Engineer: The target is the flagellar protein FlgN from Lachnospiraceae.

Target sequence: MNEELLLEILKQYRKQYNHVNEISRITRELETALQRNDTVSVQLLLGMRGEEMAEADGCRKNIRILSENVQEEDRERMERLLCAEPEVIRMEEGLTRQESSFLNQISDMHQKIKGILKAVVEVDKVLSKRLAGEKSYYVS

Starting minibinder: MSELTREALSKVVGGNLIEPFEEFKKELKKKKEEEGDDEDVEDQYIVELIMGSAWLGNASIDYLINQ

The two are predicted to dock like this:
């Protein structure tokens, strides 16, 4: 695998992590604005969160493009190792120290991103339920 | 925004997001099965599912406020 390609992928995960942190911060502000019935702030915060979501989705698309830009002989290995658990990366033979370092950092970013987004979804469920009662899409 | 997420958002009519969200999860699971059973596909599925849920949550809140 190409170390420069792994670094470019890591840069995209770091960007995505920053945008996902902004999504989380904005979601907390959205909760507060809804509690005080500040509909002007809610509209602004929804727009801001939408922009951050678009940026995070752009990172996801870039990561896919980058991960597919490998030589055919490396394709299966990239699919196996990208966002793999640290145990899988440690057990893989023939990785340079730098390849292992980048893959571990990518794995760490991916896990943090998933954790933050799961929390955002849980807050969104609460907010939708509060606003709509029985009509929230999380009610069923 | 993924194509699956865009399709789900286009189906938000009259504030009924439950059916579009369940359809989104179903189509995403189908896409995961078609692309293979490896760990990379599963990780991509999980991230896409979570981000799509956040997008649908954003649309749901916006819709309820503007009724």
């Amino acid at each position: 695998m190409n170390e420069e390609l792994l670094l470019e992928i890591l840069k995209q995960y770091r960007k995505q992590y920053n945008h996902v942190n902004e999504i989380s911060r904005i979601t907390r502000e959205l909760e507060t604005a809804l509690q005080r019935n500040d509909t002007v702030s809610v509209q602004l915060l929804l727009g801001m969160r939408g922009e951050e979501m678009a940026e995070a989705d752009g990172c996801r698309k870039n990561i896919r493009i980058l991960s597919e830009n490998v030589q055919e002989e490396d394709r299966e290995r990239m699919e196996r190792l990208l966002c793999a658990e640290p145990e899988v990366i440690r057990m893989e033979e023939g990785l340079t120290r730098q390849e292992s370092s980048f893959l571990n950092q990518i794995s760490d970013m991916h896990q943090k991103i998933k954790g933050i987004l799961k929390a955002v979804v849980e807050v969104d469920k609460v907010l939708s339920k509060r606003l709509a009662g029985e009509k929230s899409y999380y009610v069923s | 925004m993924s194509e699956l997420t865009r399709e789900a958002l286009s189906k938000v009519v009259g504030g009924n997001l439950i059916e579009p969200f369940e359809e989104f999860k179903k189509e995403l699971k189908k896409k995961k099965e078609e692309e293979g059973d490896d760990e990379d596909v599963e990780d991509q599925y999980i991230v896409e599912l979570i981000m799509g849920s956040a997008w649908l949550g954003n649309a749901s809140i916006d819709y309820l406020i503007n009724q």

Analyst: All structures and outcomes here come from computation, not from experiment.

Engineer: What does Asn58Ile do in the binder's third helix?

Analyst: The starting design has no reliable pose, so Asn58 has no assignable partners. Predicted affinity falls with the substitution. The variant cannot be placed with confidence either, which leaves the loss unexplained.

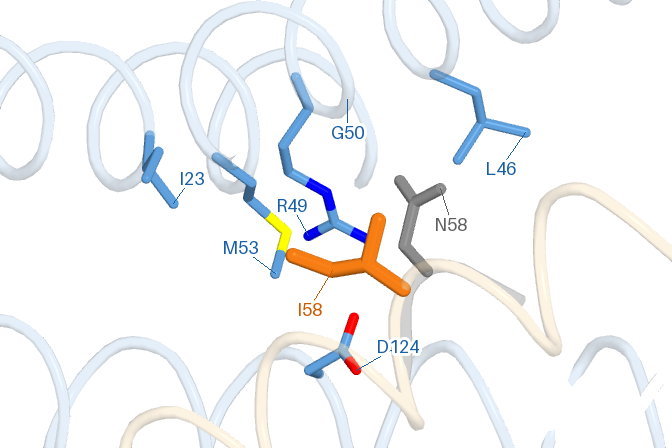
Asn58Ile, with the old side chain gray, the new one orange, and target residues including Leu46, Arg49 and Mer53 blue. Throughout, dashed lines are the polar contacts of just the one model drawn; only those that persist from model to model count as bonds in the text.

Engineer: And Gly57Asn, next door?

Analyst: The contacts of Gly57 are equally uncertain. Predicted binding is reduced relative to the start, with no dependable pose to suggest why.

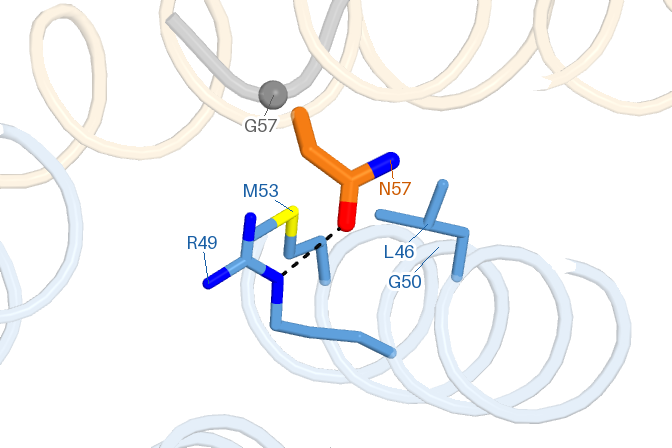
Gly57Asn near target Leu46, Arg49, Gly50 and Met53, with the old binder laid onto the new pose.

Engineer: What about Glu35Asp, in the second helix?

Analyst: This shortens an acidic side chain whose partners are unknown. Predicted binding is essentially unchanged and the placement stays uncertain, so the start remains the running best.

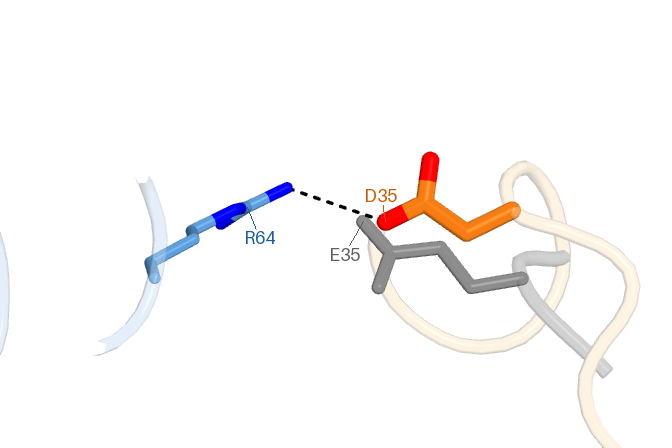
Glu35Asp, shown with target Arg64.

Engineer: How does Phe21Val + Asn58Tyr fare?

Analyst: It removes a ring from the second helix and adds one to the third, at positions with no established contacts. Predicted affinity stays about level. There is still no trustworthy pose, and neither substitution is kept.

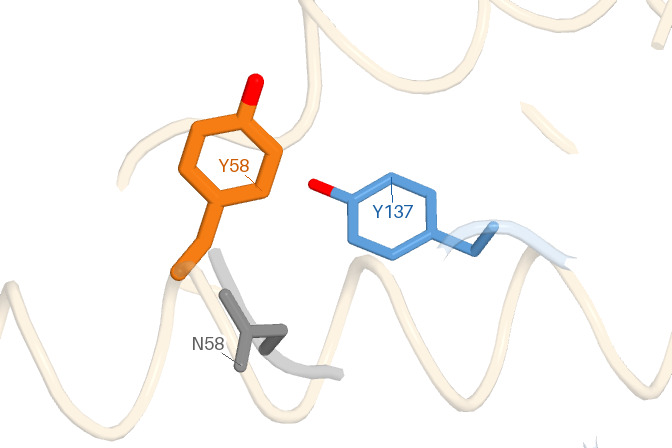
Asn58Tyr and target Tyr137, with the old binder laid onto the new pose.

Engineer: What happens with Ile50Glu + Leu56Phe?

Analyst: Both old residues are aliphatic and sit in the third helix, their partners unresolved. Predicted affinity rises sharply, making this the running best. A defined pose appears, with binder Glu50 against target Leu117 and Val121, and binder Phe56 against target Tyr137. Glutamate probably packs through its carbon stem, while phenylalanine offers the tyrosine a flat aromatic surface. Since they arrive together, neither can take the credit alone.

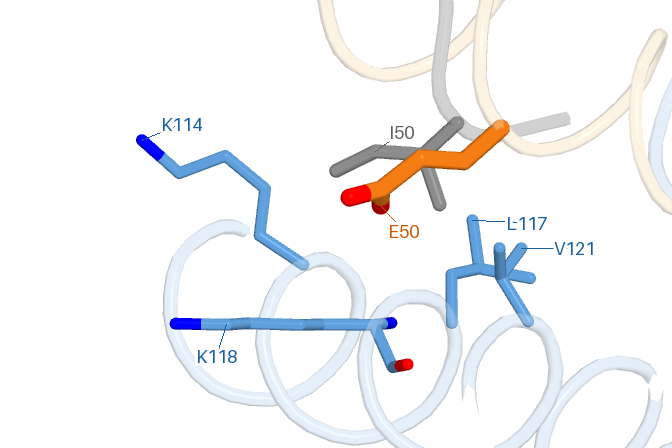
Ile50Glu beside target Lys114, Leu117, Lys118 and Val121.

Engineer: On that background, what about Glu50Gln + Asn58Ser?

Analyst: Glu50 rests on target Leu117 and Val121. Asn58 hydrogen-bonds to target Arg49 and the Leu46 backbone, and touches Leu46 and Met53. Predicted binding is greatly reduced. The binder adopts a different pose, where Gln50 bonds to target Gln43 and meets Leu46 and Leu131, while Ser58 bonds to target Asp124 and meets Tyr137 and Tyr138. Losing the asparagine's bonds may unsettle the earlier arrangement, though the two effects cannot be separated.

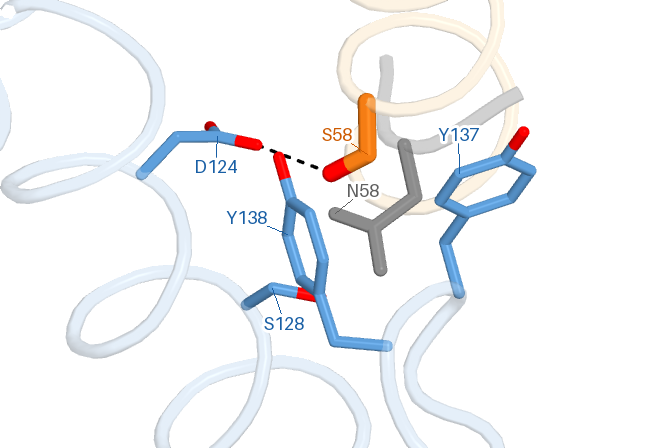
Asn58Ser near target Asp124, Ser128, Tyr137 and Tyr138, with the old binder laid onto the new pose.

Engineer: How does Ile18Ala + Ile61Leu compare?

Analyst: Ile18, in the second helix, lies against target Lys135 and Val139, and Ile61, in the third, against target Leu34 and Leu46. Predicted binding is about the same, so the running best stands. Ala18 only grazes the target's terminal loop, Leu61 keeps both partners, and binder Asp43 gains a hydrogen bond to target His110. Bulk at position 18 seems dispensable, unless the other changes compensate.

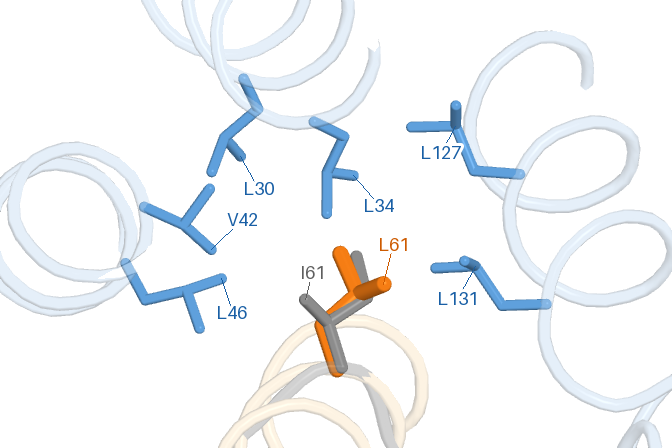
Ile61Leu among target residues including Leu34, Val42, Leu46 and Leu131.

Engineer: And Leu17Phe + Ala54Leu?

Analyst: Leu17, in the second helix, touches target Tyr137. Ala54, in the third, makes only a backbone hydrogen bond to target Arg49. Predicted binding is improved, and both substitutions join the running best. Phe17 stays on the tyrosine, while Leu54 keeps the backbone bond and reaches target Met53, Val120, Val121 and Asp124. Leucine plausibly fills a largely hydrophobic space that alanine leaves open, although Phe17 may also contribute.

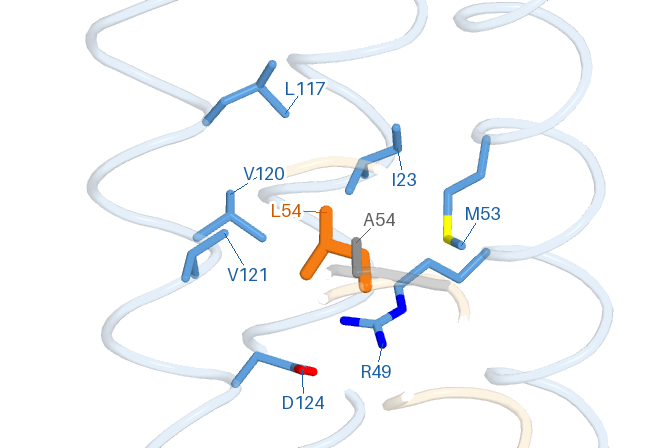
Ala54Leu among target residues including Arg49, Met53, Val120, Val121 and Asp124.

Engineer: What comes of Ile18Leu + Gly57Glu?

Analyst: Ile18 contacts target Lys135 and Val139, and the Gly57 backbone hydrogen-bonds to target Tyr137. Predicted affinity falls steeply. Leu18 finds no lasting partner, and Glu57 presses against target Asp124 while bonding to Ser128. Binder Phe17 and Phe21 both lose target Tyr137. A likely reading is that glycine allows a close approach that a larger residue obstructs, especially an acid beside another acid, but Ile18Leu may share the blame.

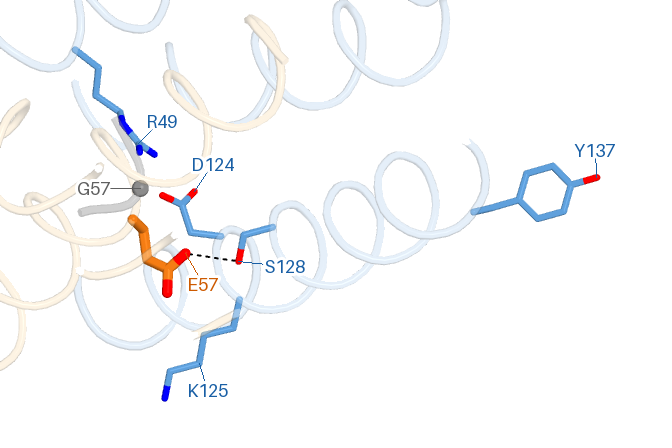
Gly57Glu with target Arg49, Asp124, Lys125, Ser128 and Tyr137.

Engineer: What is the prediction for Phe21Trp + Asn58Tyr?

Analyst: Phe21 leans on target Tyr137, while Asn58 bonds to target Arg49 and the Leu46 backbone and touches Met53. This pair reduces predicted binding. Trp21 retains the tyrosine contact, but Tyr58 lies against target Leu46 and Gly50 without either hydrogen bond. That may be a poor trade. Tyr58 appears in a neutral pair on the starting design, where there is no defined pose to disturb.

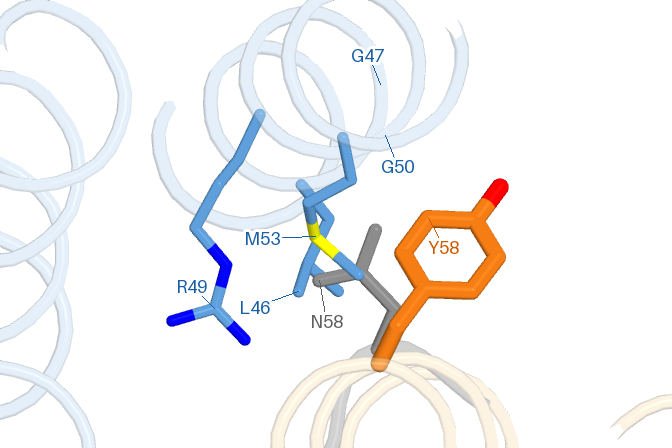
Asn58Tyr beside target Leu46, Gly47, Arg49, Gly50 and Met53.

Engineer: How about Glu22Trp + Met51Leu?

Analyst: Glu22, in the second helix, just brushes target Val139. Met51, in the third, spans target Met53 and Leu117. There is a large fall in predicted affinity. Trp22 makes no stable contact, and Leu51 touches target Met53, Ala56 and Asp57 but no longer Leu117. Binder Phe17 also leaves target Tyr137. Methionine's long, flexible chain may bridge the target's helices better than branched leucine, though this variant does not isolate it.

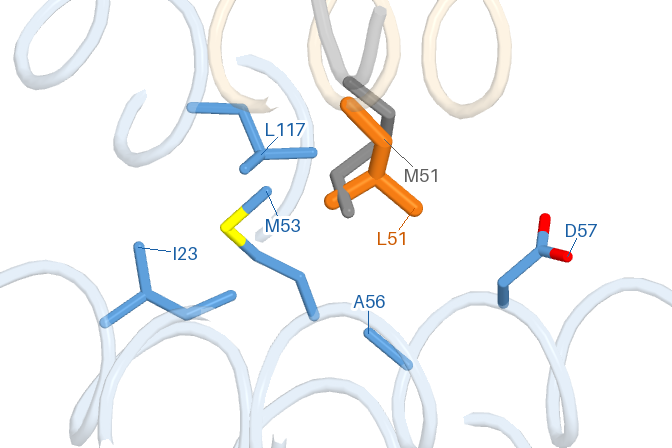
Met51Leu among target Ile23, Met53, Ala56, Asp57 and Leu117.

Engineer: What does Phe56Asn do alone?

Analyst: Phe56 sits against target Tyr137. With asparagine there, predicted binding is strongly reduced. Asn56 has no persistent contact, and binder Phe17 and Ile18 lose target Tyr137 and Lys135, respectively. A small polar group apparently cannot replace the ring, which may also help hold its neighbours against the target's loop.

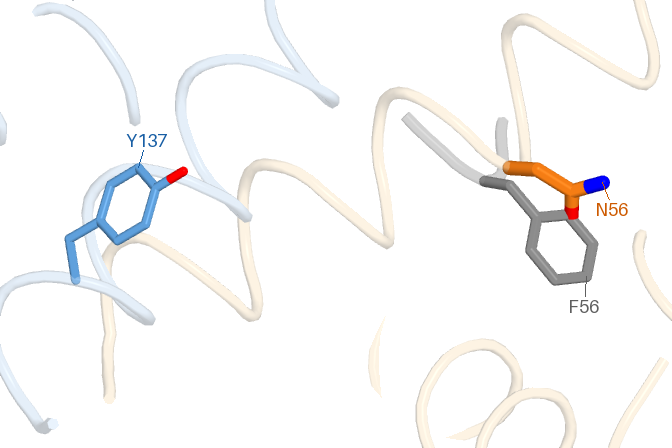
Phe56Asn, shown with target Tyr137.

Engineer: And Ser2Gln + Glu50Trp?

Analyst: Ser2, in the binder's opening loop, skims target Asp57 and Arg60, and Glu50 lies on target Leu117 and Val121. Predicted affinity holds roughly steady, so neither substitution is carried forward. Gln2 remains peripheral, while Trp50 keeps the glutamate's partners and adds target Lys114 and Lys118. This suggests that position 50 does not require a negative charge, and that touching more of the target need not help.

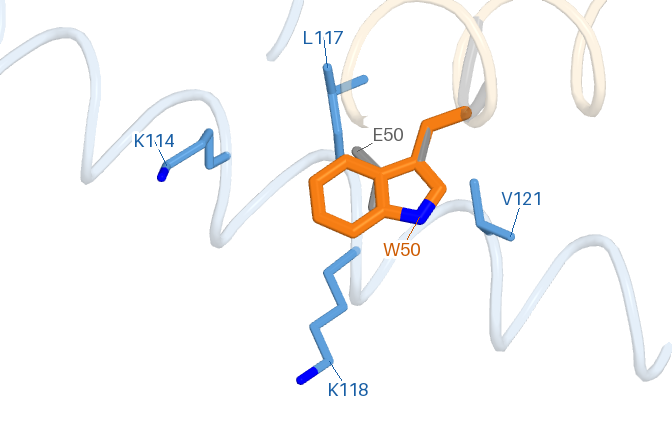
Glu50Trp beside target Lys114, Leu117, Lys118 and Val121.

Engineer: What about Leu54Ser?

Analyst: Leu54 nestles among target Met53, Val120, Val121 and Asp124, its backbone bonded to Arg49. Predicted affinity falls a long way. Ser54 preserves the backbone bond but none of the packing. As a single substitution, it supports the inference that this site needs hydrophobic bulk.

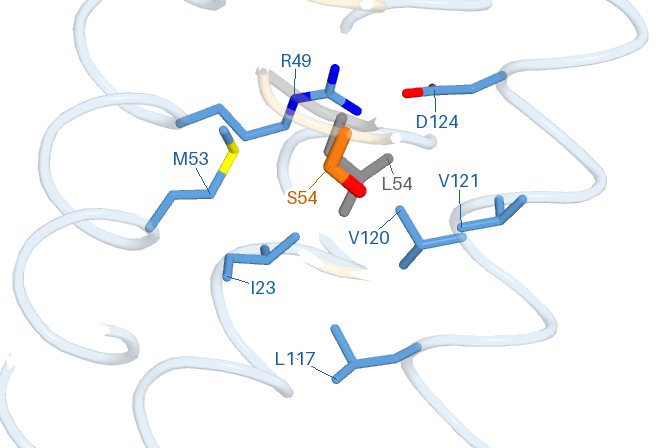
Leu54Ser among target residues including Arg49, Met53, Val120, Val121 and Asp124.

Engineer: How does Val47Trp fare, in the third helix?

Analyst: Val47 touches only target Arg60. Predicted affinity rises, and this variant becomes the running best. Trp47 spreads across target Gln16, Val20, Ala56, Arg60 and Leu117 and hydrogen-bonds to Asp57. The indole probably suits this mixed surface because it combines a broad nonpolar face with a hydrogen-bond donor. Nearby, binder Asp43 switches its salt bridge from target Lys114 to Arg60. The gain comes despite binder Asp40 approaching the similarly charged target Glu79.

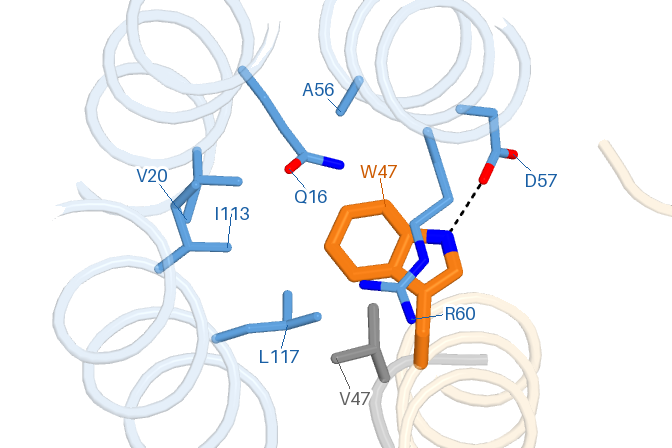
Val47Trp among target residues including Gln16, Val20, Ala56, Asp57, Arg60 and Leu117.

Engineer: What happens with Leu54Glu + Asn58Thr?

Analyst: Leu54 contacts target Arg49, Met53, Val120, Val121 and Asp124, and both its backbone and binder Asn58 hydrogen-bond to that arginine. Predicted binding is severely reduced. No reliable pose remains, so new contacts cannot be assigned. Burying a charge in a mostly nonpolar site beside target Asp124 is a plausible cause, and losing the asparagine may add to it.

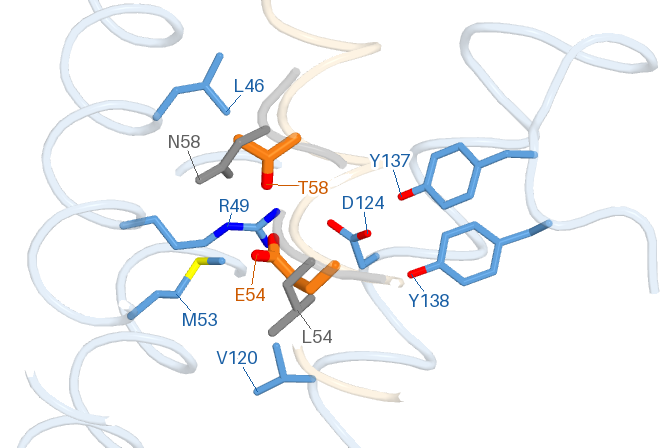
Leu54Glu + Asn58Thr laid onto the earlier design's pose, near target residues including Arg49, Met53, Val120 and Asp124.

Engineer: Which design is best overall?

Analyst: It is the one carrying Leu17Phe + Val47Trp + Ile50Glu + Ala54Leu + Leu56Phe. Its predicted binding is greatly improved over the start, and its interface is modelled with confidence.

Final sequence: MSELTREALSKVVGGNFIEPFEEFKKELKKKKEEEGDDEDVEDQYIWELEMGSLWFGNASIDYLINQ

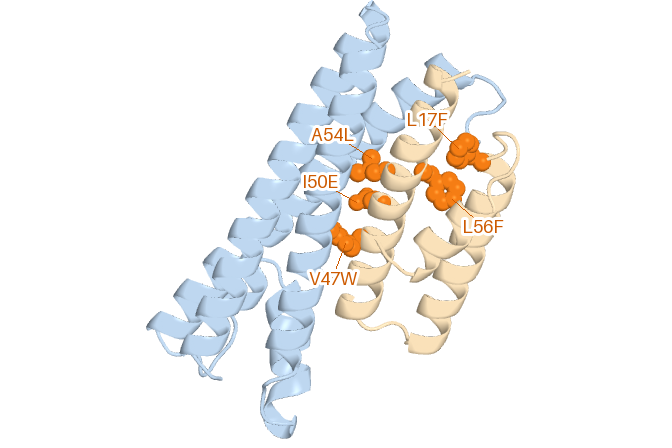
The whole final complex, with the target pale blue, the binder pale orange and the side chains that differ from the start as orange spheres.

Engineer: So what does this target want from a binder?

Analyst: The predictions favor an interface carried mainly by the binder's third helix. Single substitutions give the clearest support for three residues: tryptophan at 47, covering the surface around target Val20 and Arg60 and bonding to Asp57; hydrophobic leucine at 54, between target Met53, Val120 and Val121; and aromatic phenylalanine at 56, against target Tyr137. Binder Phe17 and Phe21 meet that same tyrosine from the second helix.

With less certainty, because the evidence comes from paired substitutions or uncertain poses, they favor flexible methionine at binder position 51, glycine at 57, and asparagine at 58 to bond with target Arg49. Position 50 accepts glutamate or tryptophan over target Leu117 and Val121, and position 61 accepts isoleucine or leucine.

They disfavor small polar residues at binder positions 54 and 56, and probably also a charge at 54, added bulk at 57, or replacement of Asn58. Extra size appears most useful where it fills space between the target's helices while preserving the contacts around target Tyr137.